# Fitting an antibody to ribosomal protein L33

The site on bacterial 50S ribosomal protein L33 poses a mixed chemical problem. Its strands and a short loop place positively charged lysines and arginines among aromatic and aliphatic side chains. A binder must cover the nonpolar surfaces while leaving each charge either a partner or access to water.

Target sequence: MIEFYDVKSRSKVKVPEANIVKKKTTRKTKSGATQTRYQFVAEYNGMKLFKFINEETFNKATDIKEGK

Starting antibody Fv: VH: QVQLVESGGGVVRPGRSLRLSCAASGFTFSSYAMNWVRQAPGKGLEWVAYIFKDGSTKYYRDSVKGRFTISRDDSKNTLYLQMNSLRTEDTAVYYCAREYHRYDSDGINHLKFDVWGLGTTVTVSS VL: DIVMTQSPLSLSVTPGEPASISCRSSQSVQFDEDSTFLDWYLQKPGHSPQLLIYLASRRASGVPDRFSGSGSGTEYTLKISRVEAEDVGVYYCMQLFEFPFTFGQGTKLEIK

A model of the two together, with the target as the first chain:
């Protein structure tokens, strides 16, 4: 179970790992530097919920499938 | 131009009813949650009610639960507040407020009351 | 309910001088470092409220850069670097982290 914030209900909600994907996105900034972002993305009550995570958390989350 | 205009206020005796309307223009009304906020004469702001963008979820301050009903008609771009069993303490200017909510490209949750209406005055007196 | 407490409740400022308004919440209004659901509003005399700051520190569109917001946890501050005549009115903080949404009592700013 991973905690997210649900704006619709204004509450913290716990989502099972089976309903979560981990996501890694790499982008170049305007300066040419590489920026990498790590997220958990959940489906909850018809909405997508997002949570930023660090690289360590991303790598340790071996039981969470990686999304596109 | 984004605009919210309330109407339906007036002077009524305790126990009576009023229906407030908030007409929205200049934006996709169905994409936003909406709120009612009131202000008694010479007093501060007080949140009243909330409705989610699809109308599925509503919340009220305790002092109006069971008496007030928030609703929306997206085909008319209009937010409503049905106020029943009015009391003198409900006397206030009533504002509708648009609730902006979006995750940005970094996943940051932007949440704010970014647009407010002009207000409509409700006076409940014997 | 989350109680929002503003200080001071009234402030009289010489034009061109700074102003600072604090807002304390009875419990946290943030989910994490990037999710602090606190707005600041100005209500000018005879007008509806207008948004100044959201997410505790982000200026709304069209708000002059002399306005800034800061804070975390339960303590938040609105600063005006140089007060102008058009800044007269009542300032409110509001949490929109949990229902019921609650405002501070308001801080009336006036020019000396």
């Amino acid at each position: 179970m991973i905690e997210f914030y649900d704006v619709k209900s204004r509450s913290k909600v716990k989502v099972p790992e089976a309903n979560i994907v981990k996501k890694k996105t790499t982008r170049k900034t305007k300066s040419g530097a590489t920026q990498t972002r790590y997220q958990f993305v959940a489906e909850y009550n018809g909405m997508k919920l997002f949570k930023f995570i660090n690289e360590e958390t991303f790598n340790k989350a071996t039981d969470i499938k990686e999304g596109k | 131009q984004v605009q919210l205009v309330e109407s339906g206020g007036g002077v009524v005796r305790p126990g009576r009813s009023l229906r407030l309307s908030c007409a929205a223009s200049g934006f996709t009304f169905s994409s936003y949650a909406m709120n009612w906020v009131r202000q008694a004469p010479g007093k501060g702001l007080e949140w009243v009610a909330y409705i989610f963008k699809d109308g599925s979820t509503k919340y009220y301050r305790d002092s109006v639960k069971g008496r007030f009903t928030i609703s929306r008609d997206d085909s008319k771009n209009t937010l409503y507040l049905q106020m029943n069993s009015l009391r003198t303490e409900d006397t206030a200017v009533y504002y509708c407020a648009r609730e902006y909510h979006r995750y940005d490209s970094d996943g940051i949750n932007h949440l704010k009351f970014d647009v407010w209406g002009l207000g409509t005055t409700v006076t409940v007196s014997s | 309910d989350i109680v929002m407490t503003q200080s001071p409740l009234s402030l009289s400022v010489t034009p061109g001088e700074p102003a600072s308004i604090s807002c304390r919440s009875s419990q946290s209004v943030q989910f994490d470092e990037d999710s602090t659901f606190l707005d600041w509003y100005l209500q000018k005399p005879g007008h509806s409220p207008q948004l100044l700051i959201y997410l505790a520190s982000r200026r709304a569109s069209g708000v002059p850069d002399r306005f800034s917001g800061s804070g975390s946890g339960t303590e938040y501050t609105l600063k005006i670097s140089r007060v102008e005549a058009e800044d007269v009115g009542v300032y409110y903080c509001m949490q929109l982290f949990e229902f019921p949404f609650t405002f501070g009592q308001g801080t009336k700013l006036e020019i000396k």

All structures and binding changes described here are computational predictions, not experimental observations. Binder residues carry H: for the heavy chain or L: for the light chain, and target residues have no prefix. Numbering is sequential along each chain. Each design makes one swap in the best design so far.

## The Tyr5 contact and the heavy-chain loops

Swap in L:F37S and the antibody ends up a weaker predicted binder than the starting design. In CDR-L1, L:Phe37 rests against the target's Tyr5, whereas serine makes no lasting contact. The small polar side chain probably cannot replace the ring's packing surface, and phenylalanine stays.

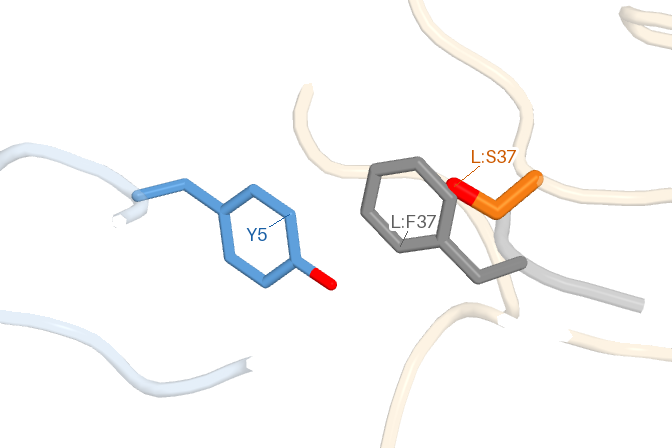
L:F37S beside target Tyr5, with the old side chain in gray, the new one in orange and the target in blue. In every panel, a dashed line is a polar contact in that particular model; the text counts only contacts that most of the models share.

The binder bearing H:F52V is predicted to hold the target less well than the best design so far. H:Phe52, in CDR-H2, touches both Lys8 and Met47. Valine reaches only Lys8, and H:Thr57 loses its own contact with that lysine. Nonpolar character alone appears insufficient here.

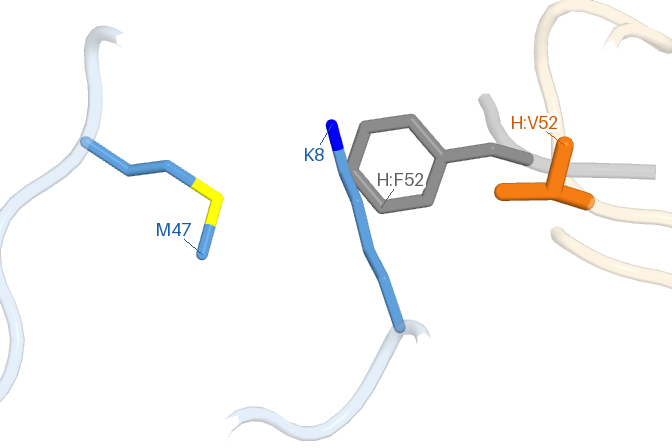
H:F52V with target Lys8 and Met47.

For the H:S105E design, the prediction is that it binds about the same. Neither serine nor glutamate at this CDR-H3 position engages the target steadily, so the added charge seems to find no partner. H:Asp106 gains a backbone hydrogen bond to Gln39 without evident benefit, and serine stays.

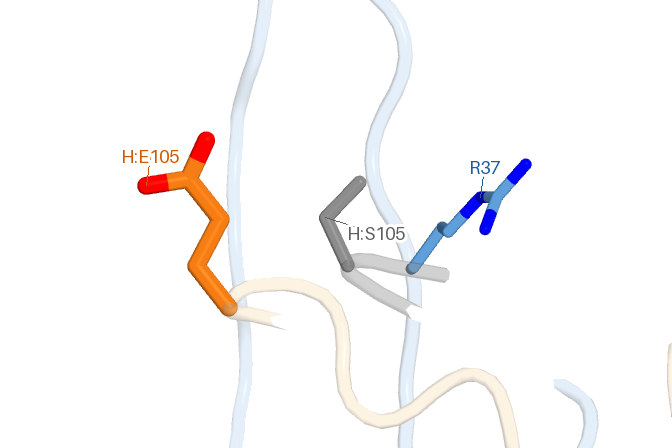
H:S105E with target Arg37.

With H:F52W, the antibody ranks above the best design so far in predicted binding. Tryptophan keeps the contact with Lys8 and exchanges Met47 for Val7. Elsewhere, L:Phe31 meets Lys51 and H:Asp106 forms the backbone hydrogen bond to Gln39. The broad indole ring plausibly covers the target loop more fully, including the hydrocarbon stem of Lys8. This swap is carried forward.

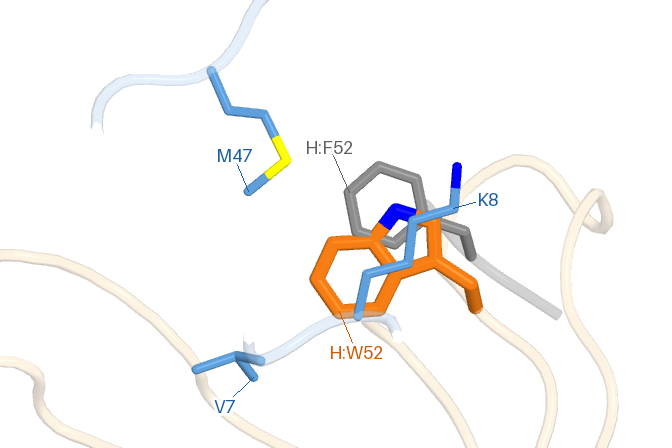
H:F52W with target Val7, Lys8 and Met47.

The H:H101N swap is predicted to enhance affinity. Histidine at this CDR-H3 position simply lies against Val7, while asparagine also hydrogen-bonds to its backbone. H:Tyr59 now reaches Ser9, and H:Tyr103 reaches Val7 and Leu49. In exchange, the H:Ser56–Lys8 and H:Asp106–Gln39 hydrogen bonds disappear, as does the contact between H:Leu111 and Val7. The compact amide may suit the loop's backbone better than a ring does, and it is kept.

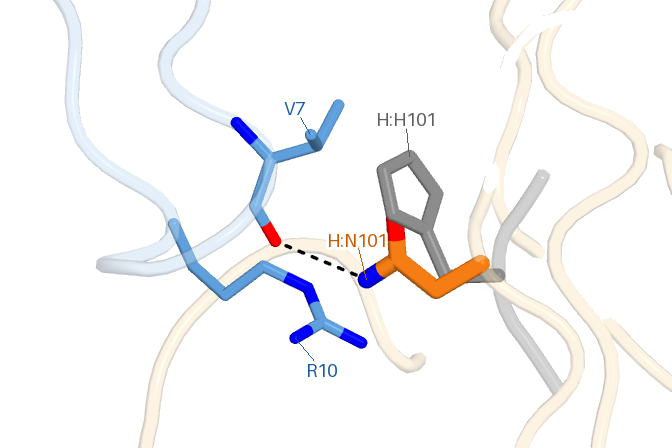
H:H101N with target Val7 and Arg10.

For the H:N109V design, computed affinity falls relative to the best design so far. H:Asn109, also in CDR-H3, only grazes Val7. Valine packs against it, as does H:Trp52, but the H:Asn101–Val7 and H:Gly107–Gln39 hydrogen bonds are lost, along with the contact between H:Tyr103 and Leu49. The added packing seems to cost more in the surrounding loop than it returns.

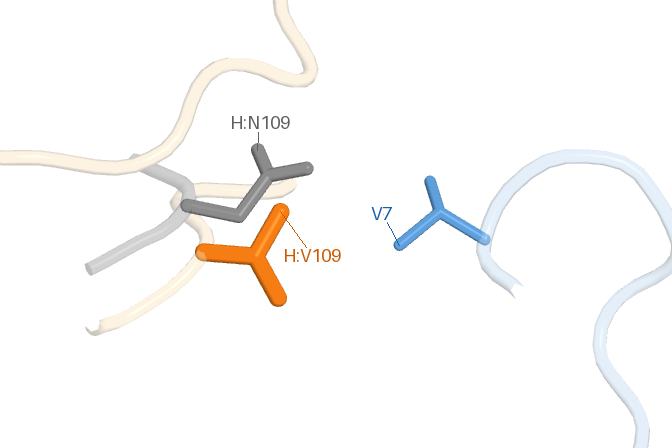
H:N109V with target Val7.

## Around Arg10

Swap in H:E99Y and the antibody is predicted to be a far weaker binder. H:Glu99, in CDR-H3, forms a salt bridge with Arg10. The tyrosine design cannot be placed reliably on the target, so its contacts are unknown. Replacing the arginine's charge partner with a bulky neutral ring is a likely cause.

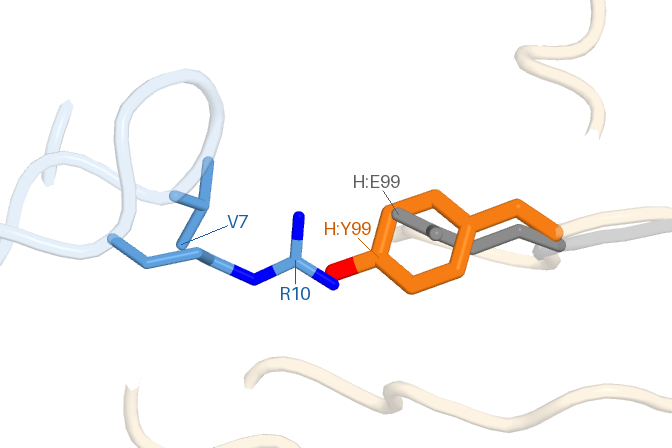
H:E99Y laid onto the earlier design's pose, with target Val7 and Arg10.

The binder bearing L:F101Y is expected to hold the target far less well than the best design so far. Either ring at this CDR-L3 position lies against Arg10, and the only contact lost is between L:Phe31 and Lys51. The contacts do not explain so large a drop, though the extra hydroxyl may be hard to accommodate.

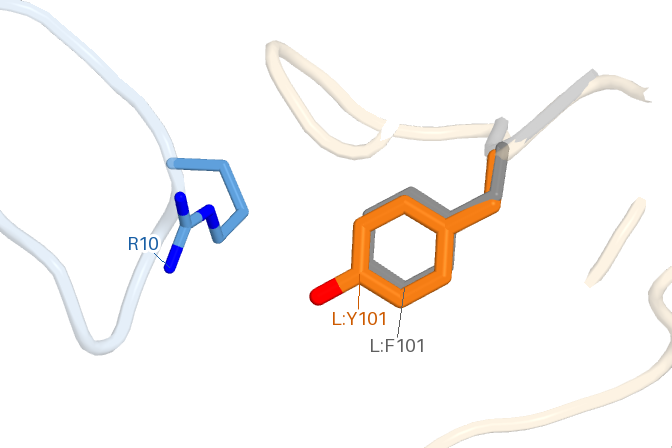
L:F101Y with target Arg10.

For H:Y50E, the predicted result is much poorer binding. H:Tyr50, in CDR-H2, hydrogen-bonds to the backbone of Lys8. Glutamate instead forms a salt bridge with Arg10, while H:Asp54 pairs with Lys8 and H:Asn109 meets Val7. However, H:Tyr59 leaves Ser9, and the H:Gly107–Gln39 and L:Asp32–Phe52 hydrogen bonds break. New salt bridges need not repay the cost of removing water from a charge, perhaps especially when Arg10 already has a partner.

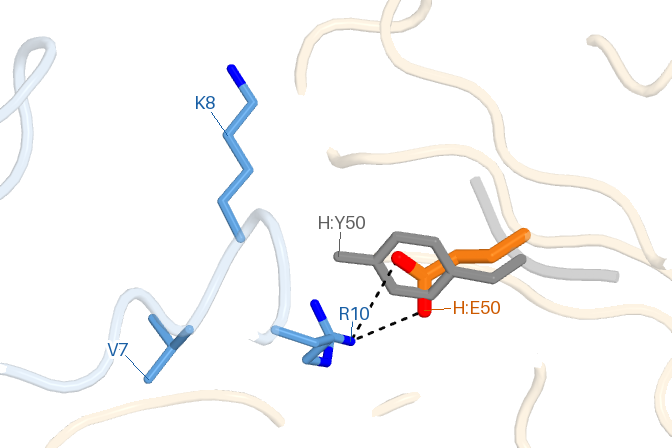
H:Y50E with target Val7, Lys8 and Arg10.

With H:Y50A, the antibody ranks alongside the best design so far in modelled binding. Alanine makes no stable target contact and H:Tyr59 again leaves Ser9, while H:Asp54 gains a salt bridge to Lys8. The tyrosine's hydrogen bond thus appears dispensable or compensated, which suggests that glutamate's penalty comes from what it introduces. Tyrosine stays.

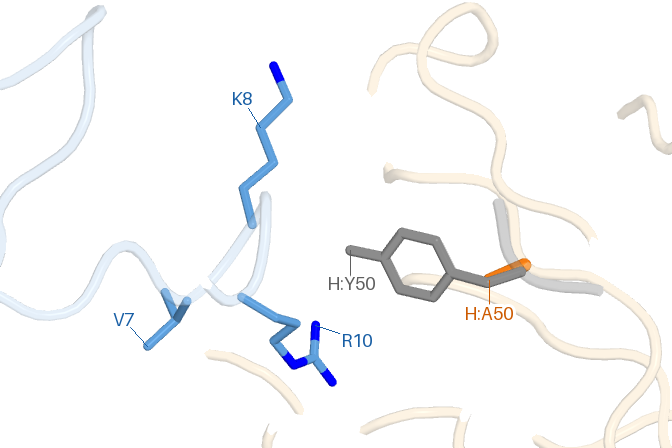
H:Y50A with target Val7, Lys8 and Arg10.

The H:Y50R swap is predicted to lower affinity sharply. Arginine preserves the hydrogen bond to the Lys8 backbone, and H:Asn109 meets Val7. Yet Arg10 loses both its salt bridge with H:Glu99 and its packing with H:Leu111, and H:Tyr59 leaves Ser9. Taken together, the swaps at H:50 suggest that the surroundings of Arg10 tolerate a missing ring much better than an extra charge of either sign.

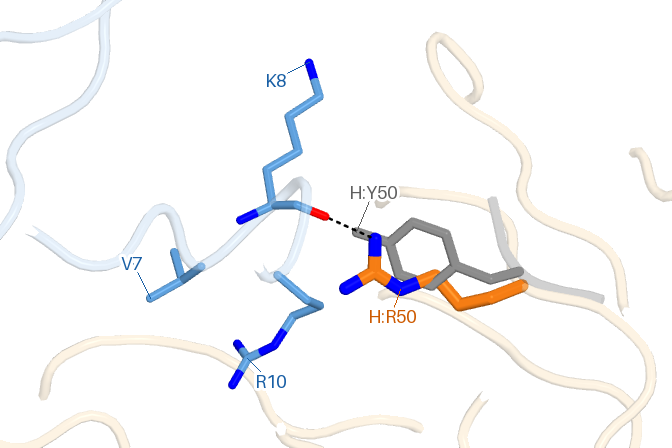
H:Y50R with target Val7, Lys8 and Arg10.

## The light-chain loops and the Lys8 contact

For the L:D34P design, predicted affinity rises relative to the best design so far. L:Asp34, in CDR-L1, pairs with Arg37 and touches Phe52. Proline gives up the salt bridge but stays against Phe52, where L:Asp32 now packs too. The backbone hydrogen bond to Gln39 passes from H:Gly107 to H:Asp106, and H:Tyr103 leaves Leu49. Proline may steady the loop while offering the aromatic ring a nonpolar neighbour. This swap is carried forward.

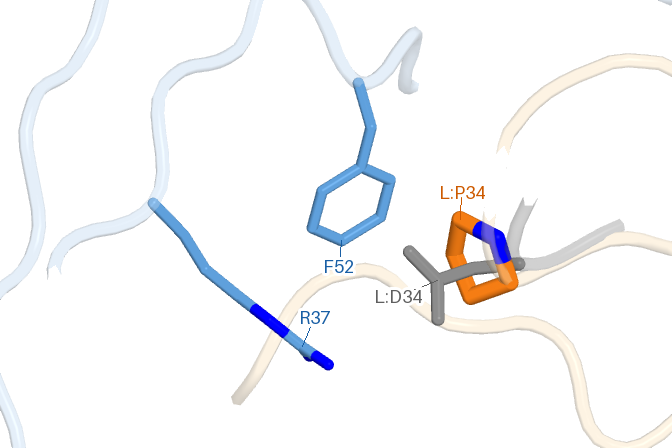
L:D34P with target Arg37 and Phe52.

Swap in H:W52Q and the antibody ends up a far weaker predicted binder. Glutamine still touches Lys8, and H:Asn109 meets Val7, but H:Tyr50 and H:Asn101 lose their hydrogen bonds to the target backbone and H:Tyr59 leaves Ser9. As the valine design also suggests, a large aromatic ring here probably helps seat the target loop.

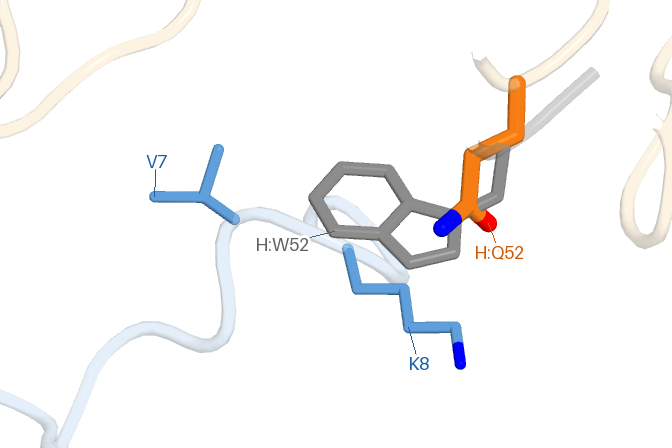
H:W52Q with target Val7 and Lys8.

The binder bearing L:F99M is predicted to hold the target about as well as the best design so far. In CDR-L3, phenylalanine covers Ser9 and Arg10, whereas methionine touches only Arg10. A flexible nonpolar side chain seems adequate but offers no advantage, so phenylalanine stays.

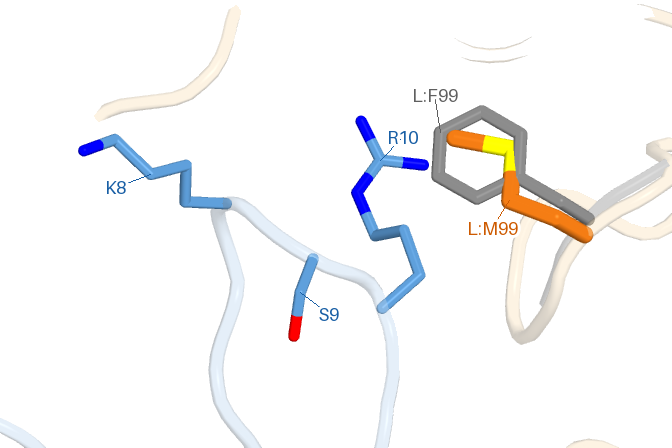
L:F99M with target Lys8, Ser9 and Arg10.

For L:E98R, the computed result is roughly unchanged binding. This CDR-L3 glutamate only brushes Tyr5 and Arg10, and arginine brings a positive charge near Lys12. Water may screen the repulsion at so lightly engaged a position. The swap is not kept.

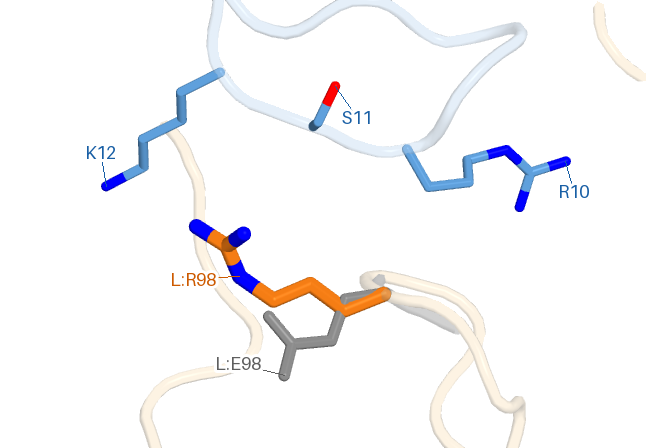
L:E98R with target Arg10, Ser11 and Lys12.

## The whole interface

The best design overall carries H:F52W+H:H101N+L:D34P. It is predicted to bind far better than the start, and its interface is modelled with confidence.

Final sequence: VH: QVQLVESGGGVVRPGRSLRLSCAASGFTFSSYAMNWVRQAPGKGLEWVAYIWKDGSTKYYRDSVKGRFTISRDDSKNTLYLQMNSLRTEDTAVYYCAREYNRYDSDGINHLKFDVWGLGTTVTVSS VL: DIVMTQSPLSLSVTPGEPASISCRSSQSVQFDEPSTFLDWYLQKPGHSPQLLIYLASRRASGVPDRFSGSGSGTEYTLKISRVEAEDVGVYYCMQLFEFPFTFGQGTKLEIK

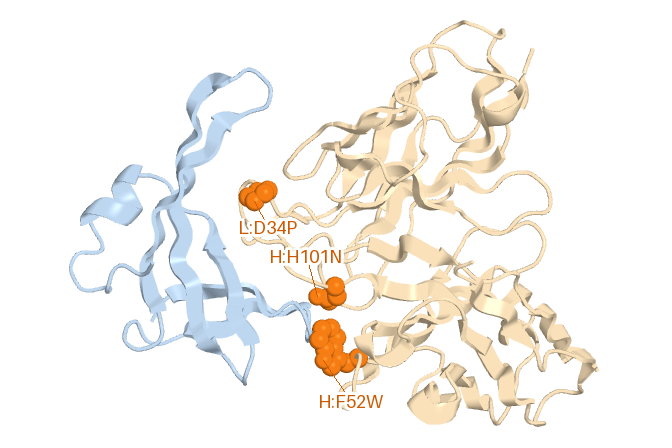
The final complex, with the target in pale blue, the binder in pale orange and the side chains that differ from the start as orange spheres.

At the target loop from Val7 to Ser9, the predictions favor a broad aromatic ring at H:52 against Lys8, with tryptophan the best of those tried, and asparagine at H:101 to hydrogen-bond with the Val7 backbone. At Arg10, they favor glutamate at H:99 as the charge partner and phenylalanine at L:101, while L:99 accepts either phenylalanine or methionine.

On the target's aromatic surfaces, they favor phenylalanine at L:37 against Tyr5 and proline at L:34 against Phe52. L:Phe31, L:Phe97, H:Tyr103 and H:Ile108 also cover target rings in the model, although no swap tests them.

The predictions argue against a charge at H:50, tyrosine at H:99 or L:101, valine at H:109, and small or nonaromatic replacements at L:37 and H:52. Changing the charge at H:105 or L:98 makes little computed difference. Although the site is rich in positive residues, the predictions favor close packing and backbone hydrogen bonding around the existing Arg10 salt bridge over adding more acidic side chains.